Scientist: A tyrosine on a strand of NapD, an Escherichia coli chaperone, meets both chains of this antibody Fv.

NapD reads: MHTNWQVCSLVVQAKSERISDISTQLNAFPGCEVAVSDAPSGQLIVVVEAEDSETLIQTIESVRNVEGVLAVSLVYHQQEEQGEETP

The starting antibody reads: VH: EVQLVESGGGLVKPGGSLRLSCAASGFTYYVPQEHWVRQTPEKRLEWVATISRRRNPTYFPDSVKGRFTISRDNAKNSLYLQMNSLRAEDTAVYYCARLDLKPSTDPNVLSEVWGQGTTVTVSS VL: DIVMTQTPLSLSVTPGQPASISCKSSQRLLDSLGFEHLNWYLQKPGQSPQLLIYYASNRASGVPDRFSGSGSGTDFTLKISRVEAEDVGVYYCMQDYSNPPTFGGGTKVEIK

Predicted starting complex, target first:
Amino acid sequence: MHTNWQVCSLVVQAKSERISDISTQLNAFPGCEVAVSDAPSGQLIVVVEAEDSETLIQTIESVRNVEGVLAVSLVYHQQEEQGEETP
Amino acid sequence: EVQLVESGGGLVKPGGSLRLSCAASGFTYYVPQEHWVRQTPEKRLEWVATISRRRNPTYFPDSVKGRFTISRDNAKNSLYLQMNSLRAEDTAVYYCARLDLKPSTDPNVLSEVWGQGTTVTVSS
Amino acid sequence: DIVMTQTPLSLSVTPGQPASISCKSSQRLLDSLGFEHLNWYLQKPGQSPQLLIYYASNRASGVPDRFSGSGSGTDFTLKISRVEAEDVGVYYCMQDYSNPPTFGGGTKVEIK
């Protein structure tokens, strides 16, 4: 089966005092990056990339299981198909 | 408040070239995709270029592939569309658009900002 | 390319009454995570398009709750529960499931 590169964005909700610690933990996951951290709202915008949808889903579930994560919402998903690459 | 302003449109003869610019002002939190979209005189909308945060970050439809290129200057917060070998059917209003994901008290964090458009006319 | 077919081509609506717009795609728009890649836009007179609904049913930031989207597979619907004067314009559906992204032909909504 062909790999089909996956990109999604998550909104992760947590208590304000936990945002910094959770951000550090999420940045340590393979293919996972905290793009925005907003302690006042208790939100992180998290980007997850993976080579296929199974790996992407596993990473999302790992995010849900981090202690202190109250909610995870998928708000953006794109997958690779034919196209020109930027030079 | 994010605003996008396109520029660089004008009248050009077939076979000519134009470079469109899209300057952003204001702060965005996370931008997974940016686009050029054109609206023909018949009011049909056509997606003409995408730049995104993917392994293959740029995309073009067959109608413009090989003639148009898209680029971004992060230091200037600007998006560009280089249009070469222009044809009469490329006549349109060209918009830039930007997806934005923003933390907020609003439960819907996704929005898309569009510029006002710049007009390209390709005519003899 | 995926063909997007909108009906009706135009609507004339009494203020305060509901409106419904249909969009049919030439193939299914469901991705591997369960997102339906169908989006709705409004272009008000003299303005650029604005995003109303993404992934079939999610309202974009700042969009009033009188707008709702539904549907799956190839059949999608935008509903306006109570049409207001500021809702006048042309509505477009758009798929971003497969490149190139494609738009429907538009539905003009006006107040009678």

Colleague: That is Tyr76. All structures and binding changes here are computed, not measured. HC and LC mark the antibody's heavy and light chains, unmarked residues are NapD's, and numbering is sequential along each chain.

Scientist: HC Gln33 hydrogen-bonds to Tyr76, and LC Ser32 grazes Gln6 and Gln79. Tell me what HC Q33E + LC S32D does to affinity.

Colleague: Leaves it about unchanged, as predicted, so the start remains the incumbent. HC Glu33 adds packing against Tyr76 and LC Asp32 bonds to Asn4, Gln6 and Gln79, perhaps offset by lost bonds to Glu84.

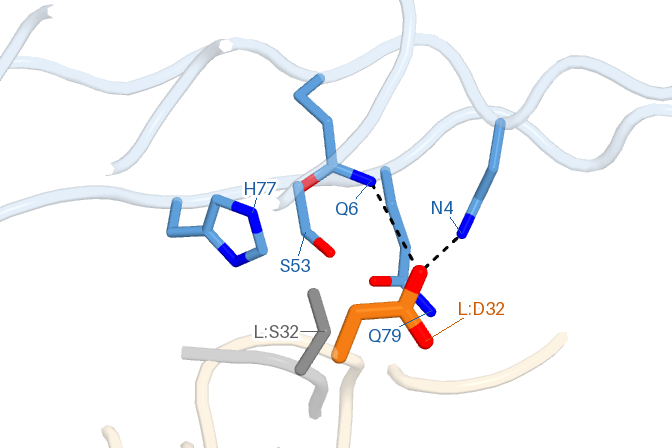
LC S32D near Asn4, Gln6 and Gln79, with the old side chain gray, the new orange and NapD's residues blue. The close-ups each come from a single predicted structure, whose polar contacts are dashed; the text goes by what most predictions agree on, which may be fewer bonds.

Scientist: HC Ser52, in CDR-H2, has no steady contact. Should I expect HC S52R to boost binding?

Colleague: No, expect a steep decline. Arginine reaches Trp5 and salt-bridges to Glu80, but the antibody shifts and CDR-H1 loses contacts with Tyr76, probably the greater cost.

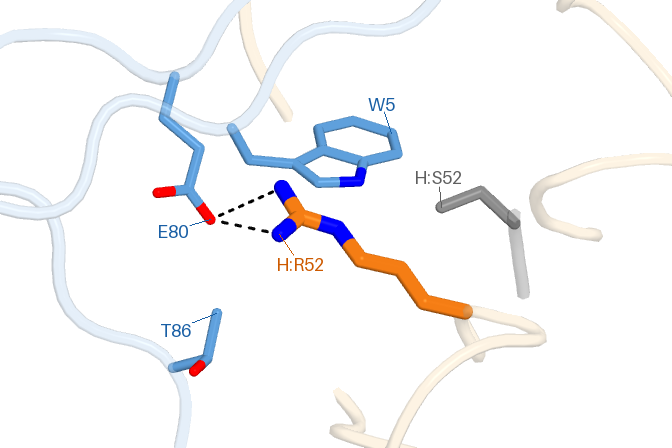
HC S52R near Trp5 and Glu80.

Scientist: HC Arg54 brushes Glu80, and HC Leu101 rests on Ile45 and Val75. With HC R54I + HC L101V, is binding tightened or loosened?

Colleague: Loosened, in the model. Isoleucine gains Trp5, Val7, Val47 and Glu49, but the shorter valine loses Val75. Either change could be responsible.

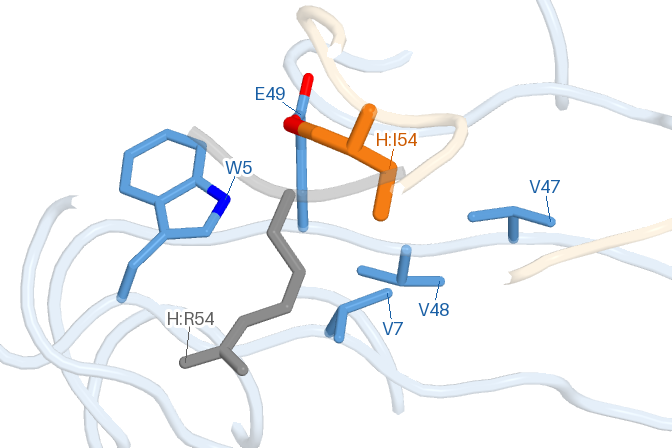
HC R54I near Trp5, Val7 and Val47.

Scientist: HC Arg55 touches Trp5, while LC Leu33 nestles among Leu56, Ile57, Leu74 and His77. Rate HC R55N + LC L33I for binding.

Colleague: Neutral, the prediction suggests. Asparagine trades Trp5 for bonds to Glu49 and Glu85. Isoleucine keeps the same neighbours, apparently suiting that largely hydrophobic patch.

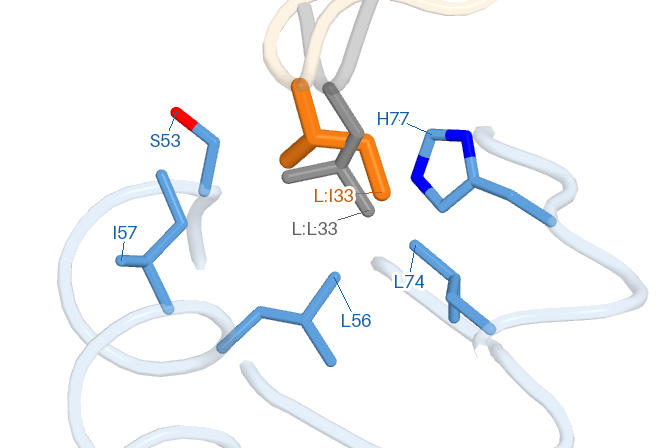
LC L33I near Leu56, Ile57 and Leu74.

Scientist: HC Pro103, in CDR-H3, lies against Val36, Asp38, Gln43 and Ile45. Tell me what HC P103L does to affinity.

Colleague: Lowers it, as modelled. Leucine keeps those partners, but HC Ser104 loses its backbone bond to Gln43. Proline's rigid ring may help shape the loop.

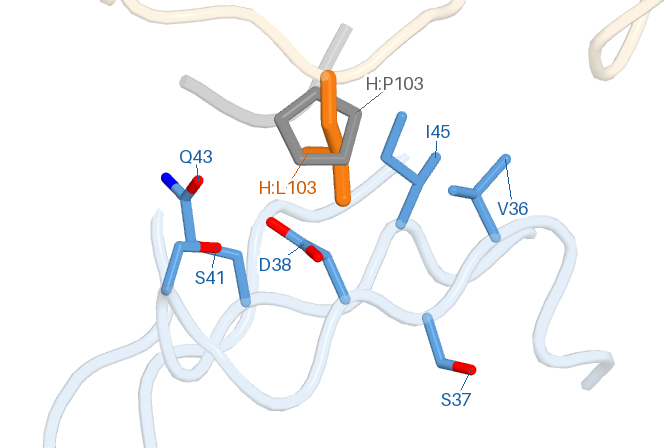
HC P103L near Val36, Asp38 and Gln43.

Scientist: Neither HC Arg53 nor LC Pro100 steadily touches NapD. Should I expect HC R53Q + LC P100K to boost binding?

Colleague: No, expect a large decline. The antibody cannot be placed reliably, so contacts offer no explanation.

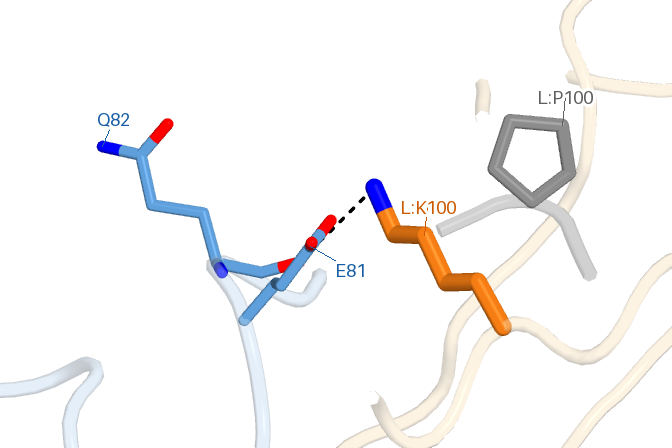
LC P100K near Glu81 and Gln82.

Scientist: HC Asn56 bonds to Glu80, and HC Leu99 leans on Tyr76. Does HC N56G + HC L99A tighten or loosen binding?

Colleague: Loosens it, by the prediction. Both smaller residues lose those contacts and the pose moves, plausibly for want of their support.

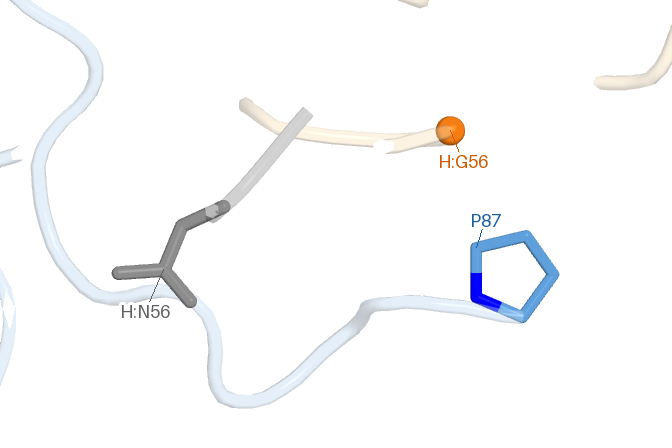
HC N56G near Pro87.

Scientist: HC Gln33 and HC Leu99 both meet Tyr76. Rate HC Q33E + HC L99I.

Colleague: Predicted to be about neutral. Glutamate adds packing on the ring while isoleucine nearly lets go, so the effects may cancel.

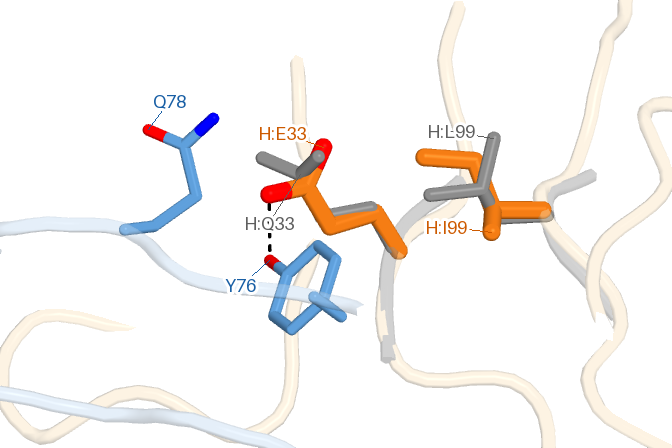
HC Q33E + HC L99I near Tyr76 and Gln78.

Scientist: HC Tyr30 covers Ala35, Ile45 and Val47, and LC Asp31 bonds to His77. What does HC Y30E + LC D31N do to affinity?

Colleague: Leaves the computed affinity much the same. Glutamate sits near like-charged Glu33, but HC Tyr29 takes over Ala35 and Ile45, possibly compensating. Asparagine keeps the His77 bond.

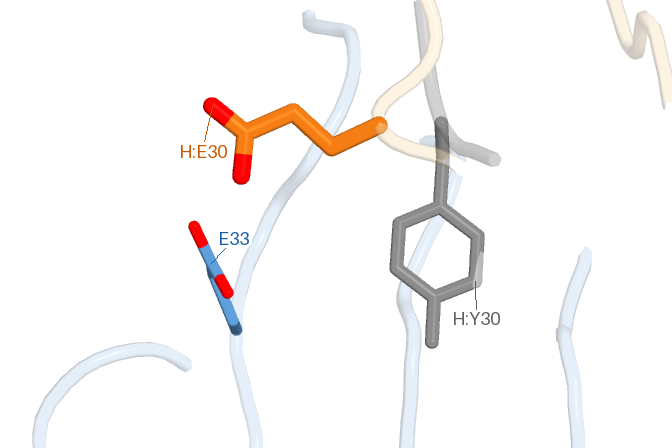
HC Y30E near NapD's Glu33.

Scientist: HC Val109, in CDR-H3, touches Val75. Should I expect a boost from HC V109I?

Colleague: No, expect a sharp drop, with no dependable pose. There may be little room for an extra carbon, but that is conjecture.

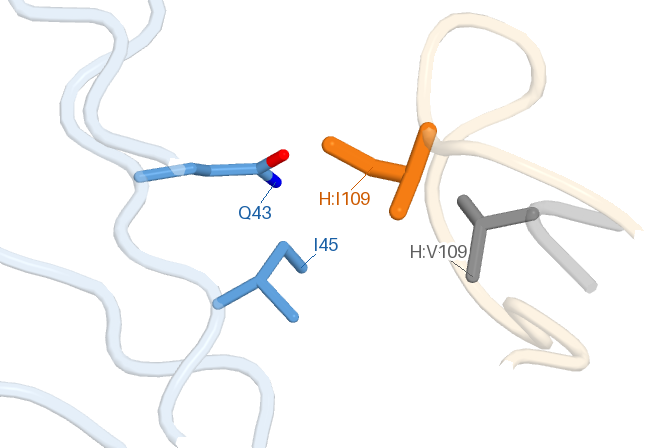
HC V109I near Gln43 and Ile45.

Scientist: HC Arg53 has no lasting partner on NapD. With HC R53G, is binding tightened or loosened?

Colleague: Loosened, by the look of the model. Glycine skims Glu49, the pose shifts and CDR-H1 loses Tyr76 contacts. Glycine's flexibility may unsettle CDR-H2.

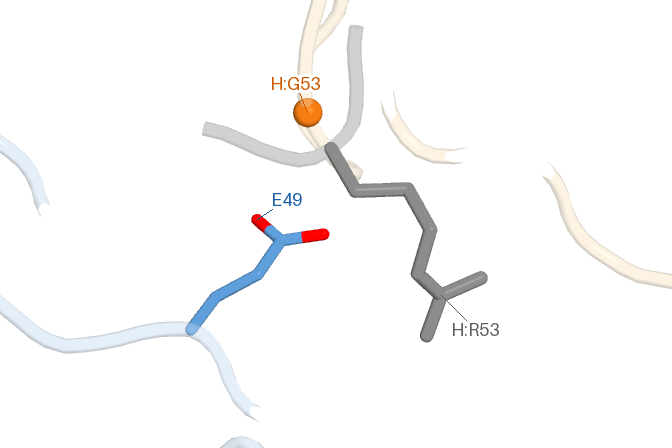
HC R53G near Glu49.

Scientist: HC Pro32, in CDR-H1, touches Tyr76, and HC Pro103 meets Val36, Asp38, Gln43 and Ile45. Rate HC P32L + HC P103L.

Colleague: Beneficial, as predicted, and this design becomes the incumbent. HC Leu32 holds Tyr76, while HC Leu103 keeps only Val36 and Asp38. HC Tyr30 gains a bond to Glu33, and HC Val109 reaches Ile45. Since HC P103L alone hurts, I suspect HC P32L or the pairing lets the loops settle differently.

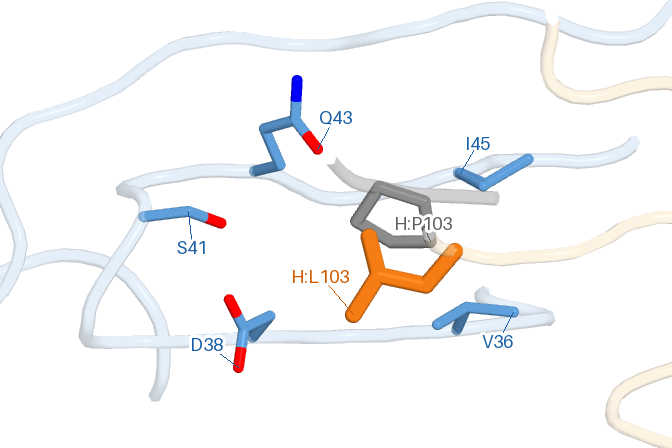
HC P103L near Val36, Asp38 and Ile45.

Scientist: Now HC Thr58 touches Thr86, and LC Phe35 covers Leu74, Val75 and His77. Tell me what HC T58N + LC F35Y does to affinity.

Colleague: Lowers the predicted affinity. Asparagine moves to Glu85, tyrosine loses Val75, and LC Leu33 loses Leu74. A hydroxyl may disturb this greasy patch, though neither change is isolated.

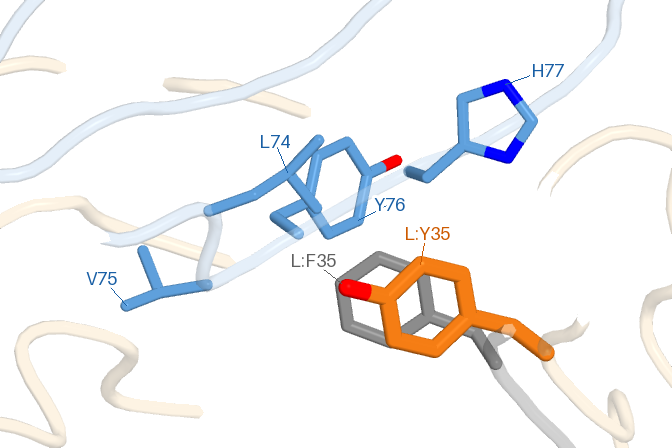
LC F35Y near Leu74, Val75 and His77.

Scientist: HC Leu101 sits against Ile45. Should I expect HC L101I to boost binding?

Colleague: No, expect a decline. Isoleucine keeps Ile45, while HC Ser52 loses a bond to Glu80. Branching near the backbone may fit poorly, as with valine earlier, but the contacts don't settle it.

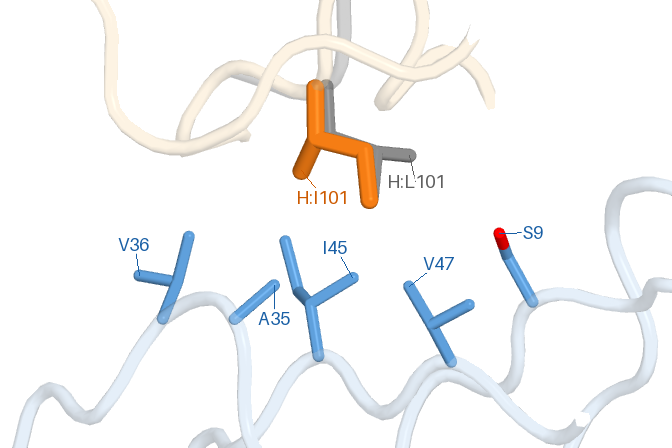
HC L101I near Ser9, Ile45 and Val47.

Scientist: In this incumbent, HC Ser52 bonds to Glu80. Does HC S52R tighten or loosen binding here?

Colleague: Seemingly neither, in the model. The Glu80 salt bridge forms again, but now HC Gln33 gains a Tyr76 bond. Arginine's cost may depend on whether Tyr76 stays engaged.

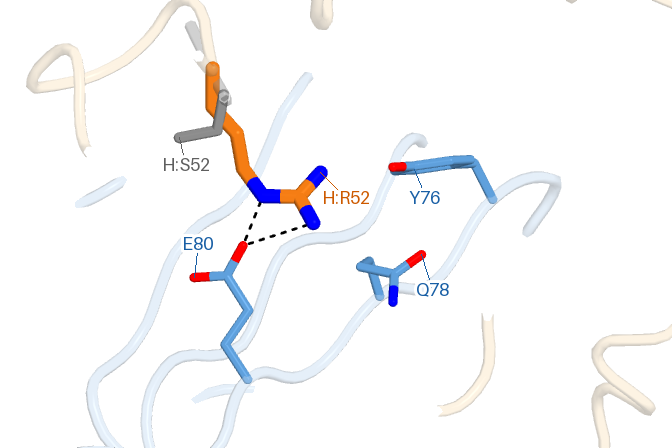
HC S52R near Tyr76, Gln78 and Glu80.

Scientist: HC Ser104 only grazes Gln43. Rate HC S104K.

Colleague: Predicted to be harmful. Lysine makes a backbone bond to Gln43 and reaches Val11, but HC Val109 loses Val11 and Ile45. The long side chain seems to displace useful hydrophobic packing.

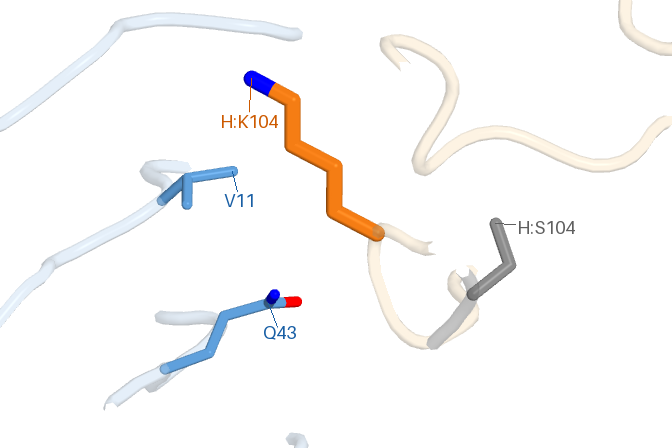
HC S104K near Val11 and Gln43.

Scientist: HC Gln33 now just brushes Tyr76, Gln78 and Glu80. What does HC Q33E alone do to affinity?

Colleague: Raises it, as computed, giving a new incumbent. Glutamate bonds to Tyr76 and packs against it, while HC Arg53 gains Trp5 and Val7. A carboxylate accepts hydrogen bonds well, so it probably repairs a grip that had slackened.

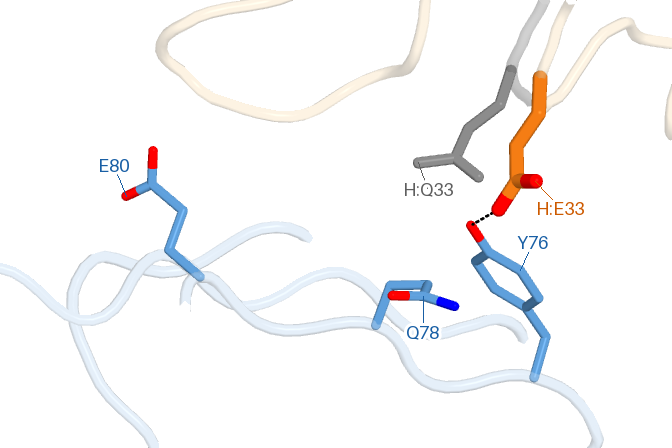
HC Q33E near Tyr76, Gln78 and Glu80.

Scientist: HC Leu103 touches Val36 and Asp38, and LC Ser32 bonds to Gln79. Should I expect HC L103P + LC S32D to boost binding?

Colleague: Yes, a boost is predicted, and both changes stay. Proline keeps those partners, aspartate lies against Ser53 and Gln79 with a backbone bond to the latter, and LC Asp31 also reaches Gln79. Loop stiffness, the added packing or both could explain it.

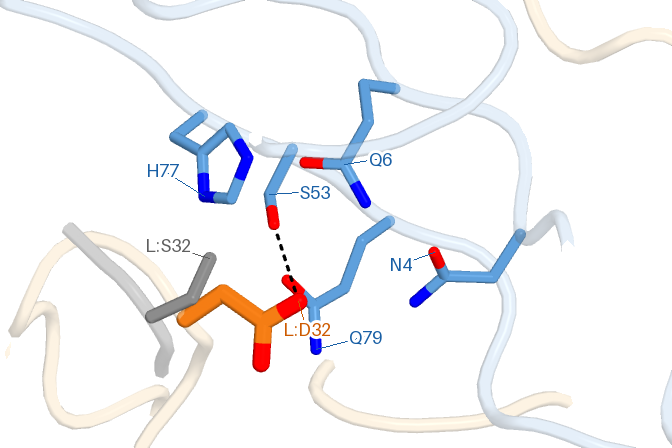
LC S32D near Ser53, His77 and Gln79.

Scientist: Which design is best overall?

Colleague: This one, carrying HC P32L + HC Q33E + LC S32D. It is predicted to bind far better than the start, with a confidently modelled interface.

It reads: VH: EVQLVESGGGLVKPGGSLRLSCAASGFTYYVLEEHWVRQTPEKRLEWVATISRRRNPTYFPDSVKGRFTISRDNAKNSLYLQMNSLRAEDTAVYYCARLDLKPSTDPNVLSEVWGQGTTVTVSS VL: DIVMTQTPLSLSVTPGQPASISCKSSQRLLDDLGFEHLNWYLQKPGQSPQLLIYYASNRASGVPDRFSGSGSGTDFTLKISRVEAEDVGVYYCMQDYSNPPTFGGGTKVEIK

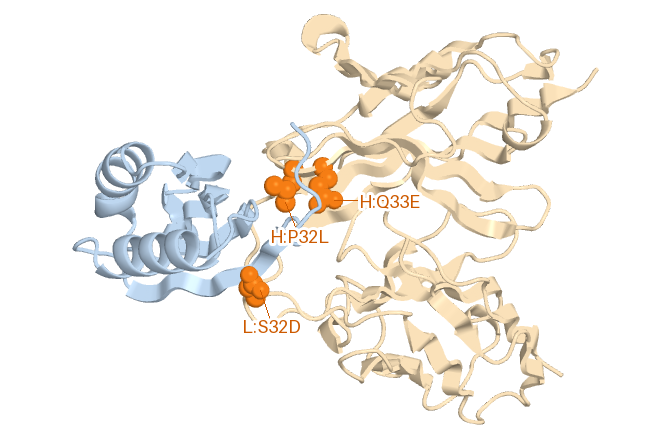
The final complex, with NapD pale blue, the antibody pale orange and side chains differing from the start as orange spheres.

Scientist: So what does NapD want from a binder?

Colleague: The predictions favor surrounding Tyr76 with leucines at HC 32, 99 and 110, aromatic LC Tyr55, and a hydrogen-bond acceptor, HC Glu33. The strand surface around Val36 and Ile45 suits nonpolar residues of particular shapes: HC Leu101, HC Pro103 and HC Val109. Hydrophobic LC Leu33 and LC Phe35 cover Leu74, while polar LC Asp31 and LC Asp32 engage His77 and Gln79.

They disfavor isoleucine at HC 101 or 109, lysine at HC 104, glycine at HC 53, and salt bridges to NapD's acidic tail that come at Tyr76's expense. They also favor judging each change in context, since the same side chain can fare differently once the rest of the interface moves.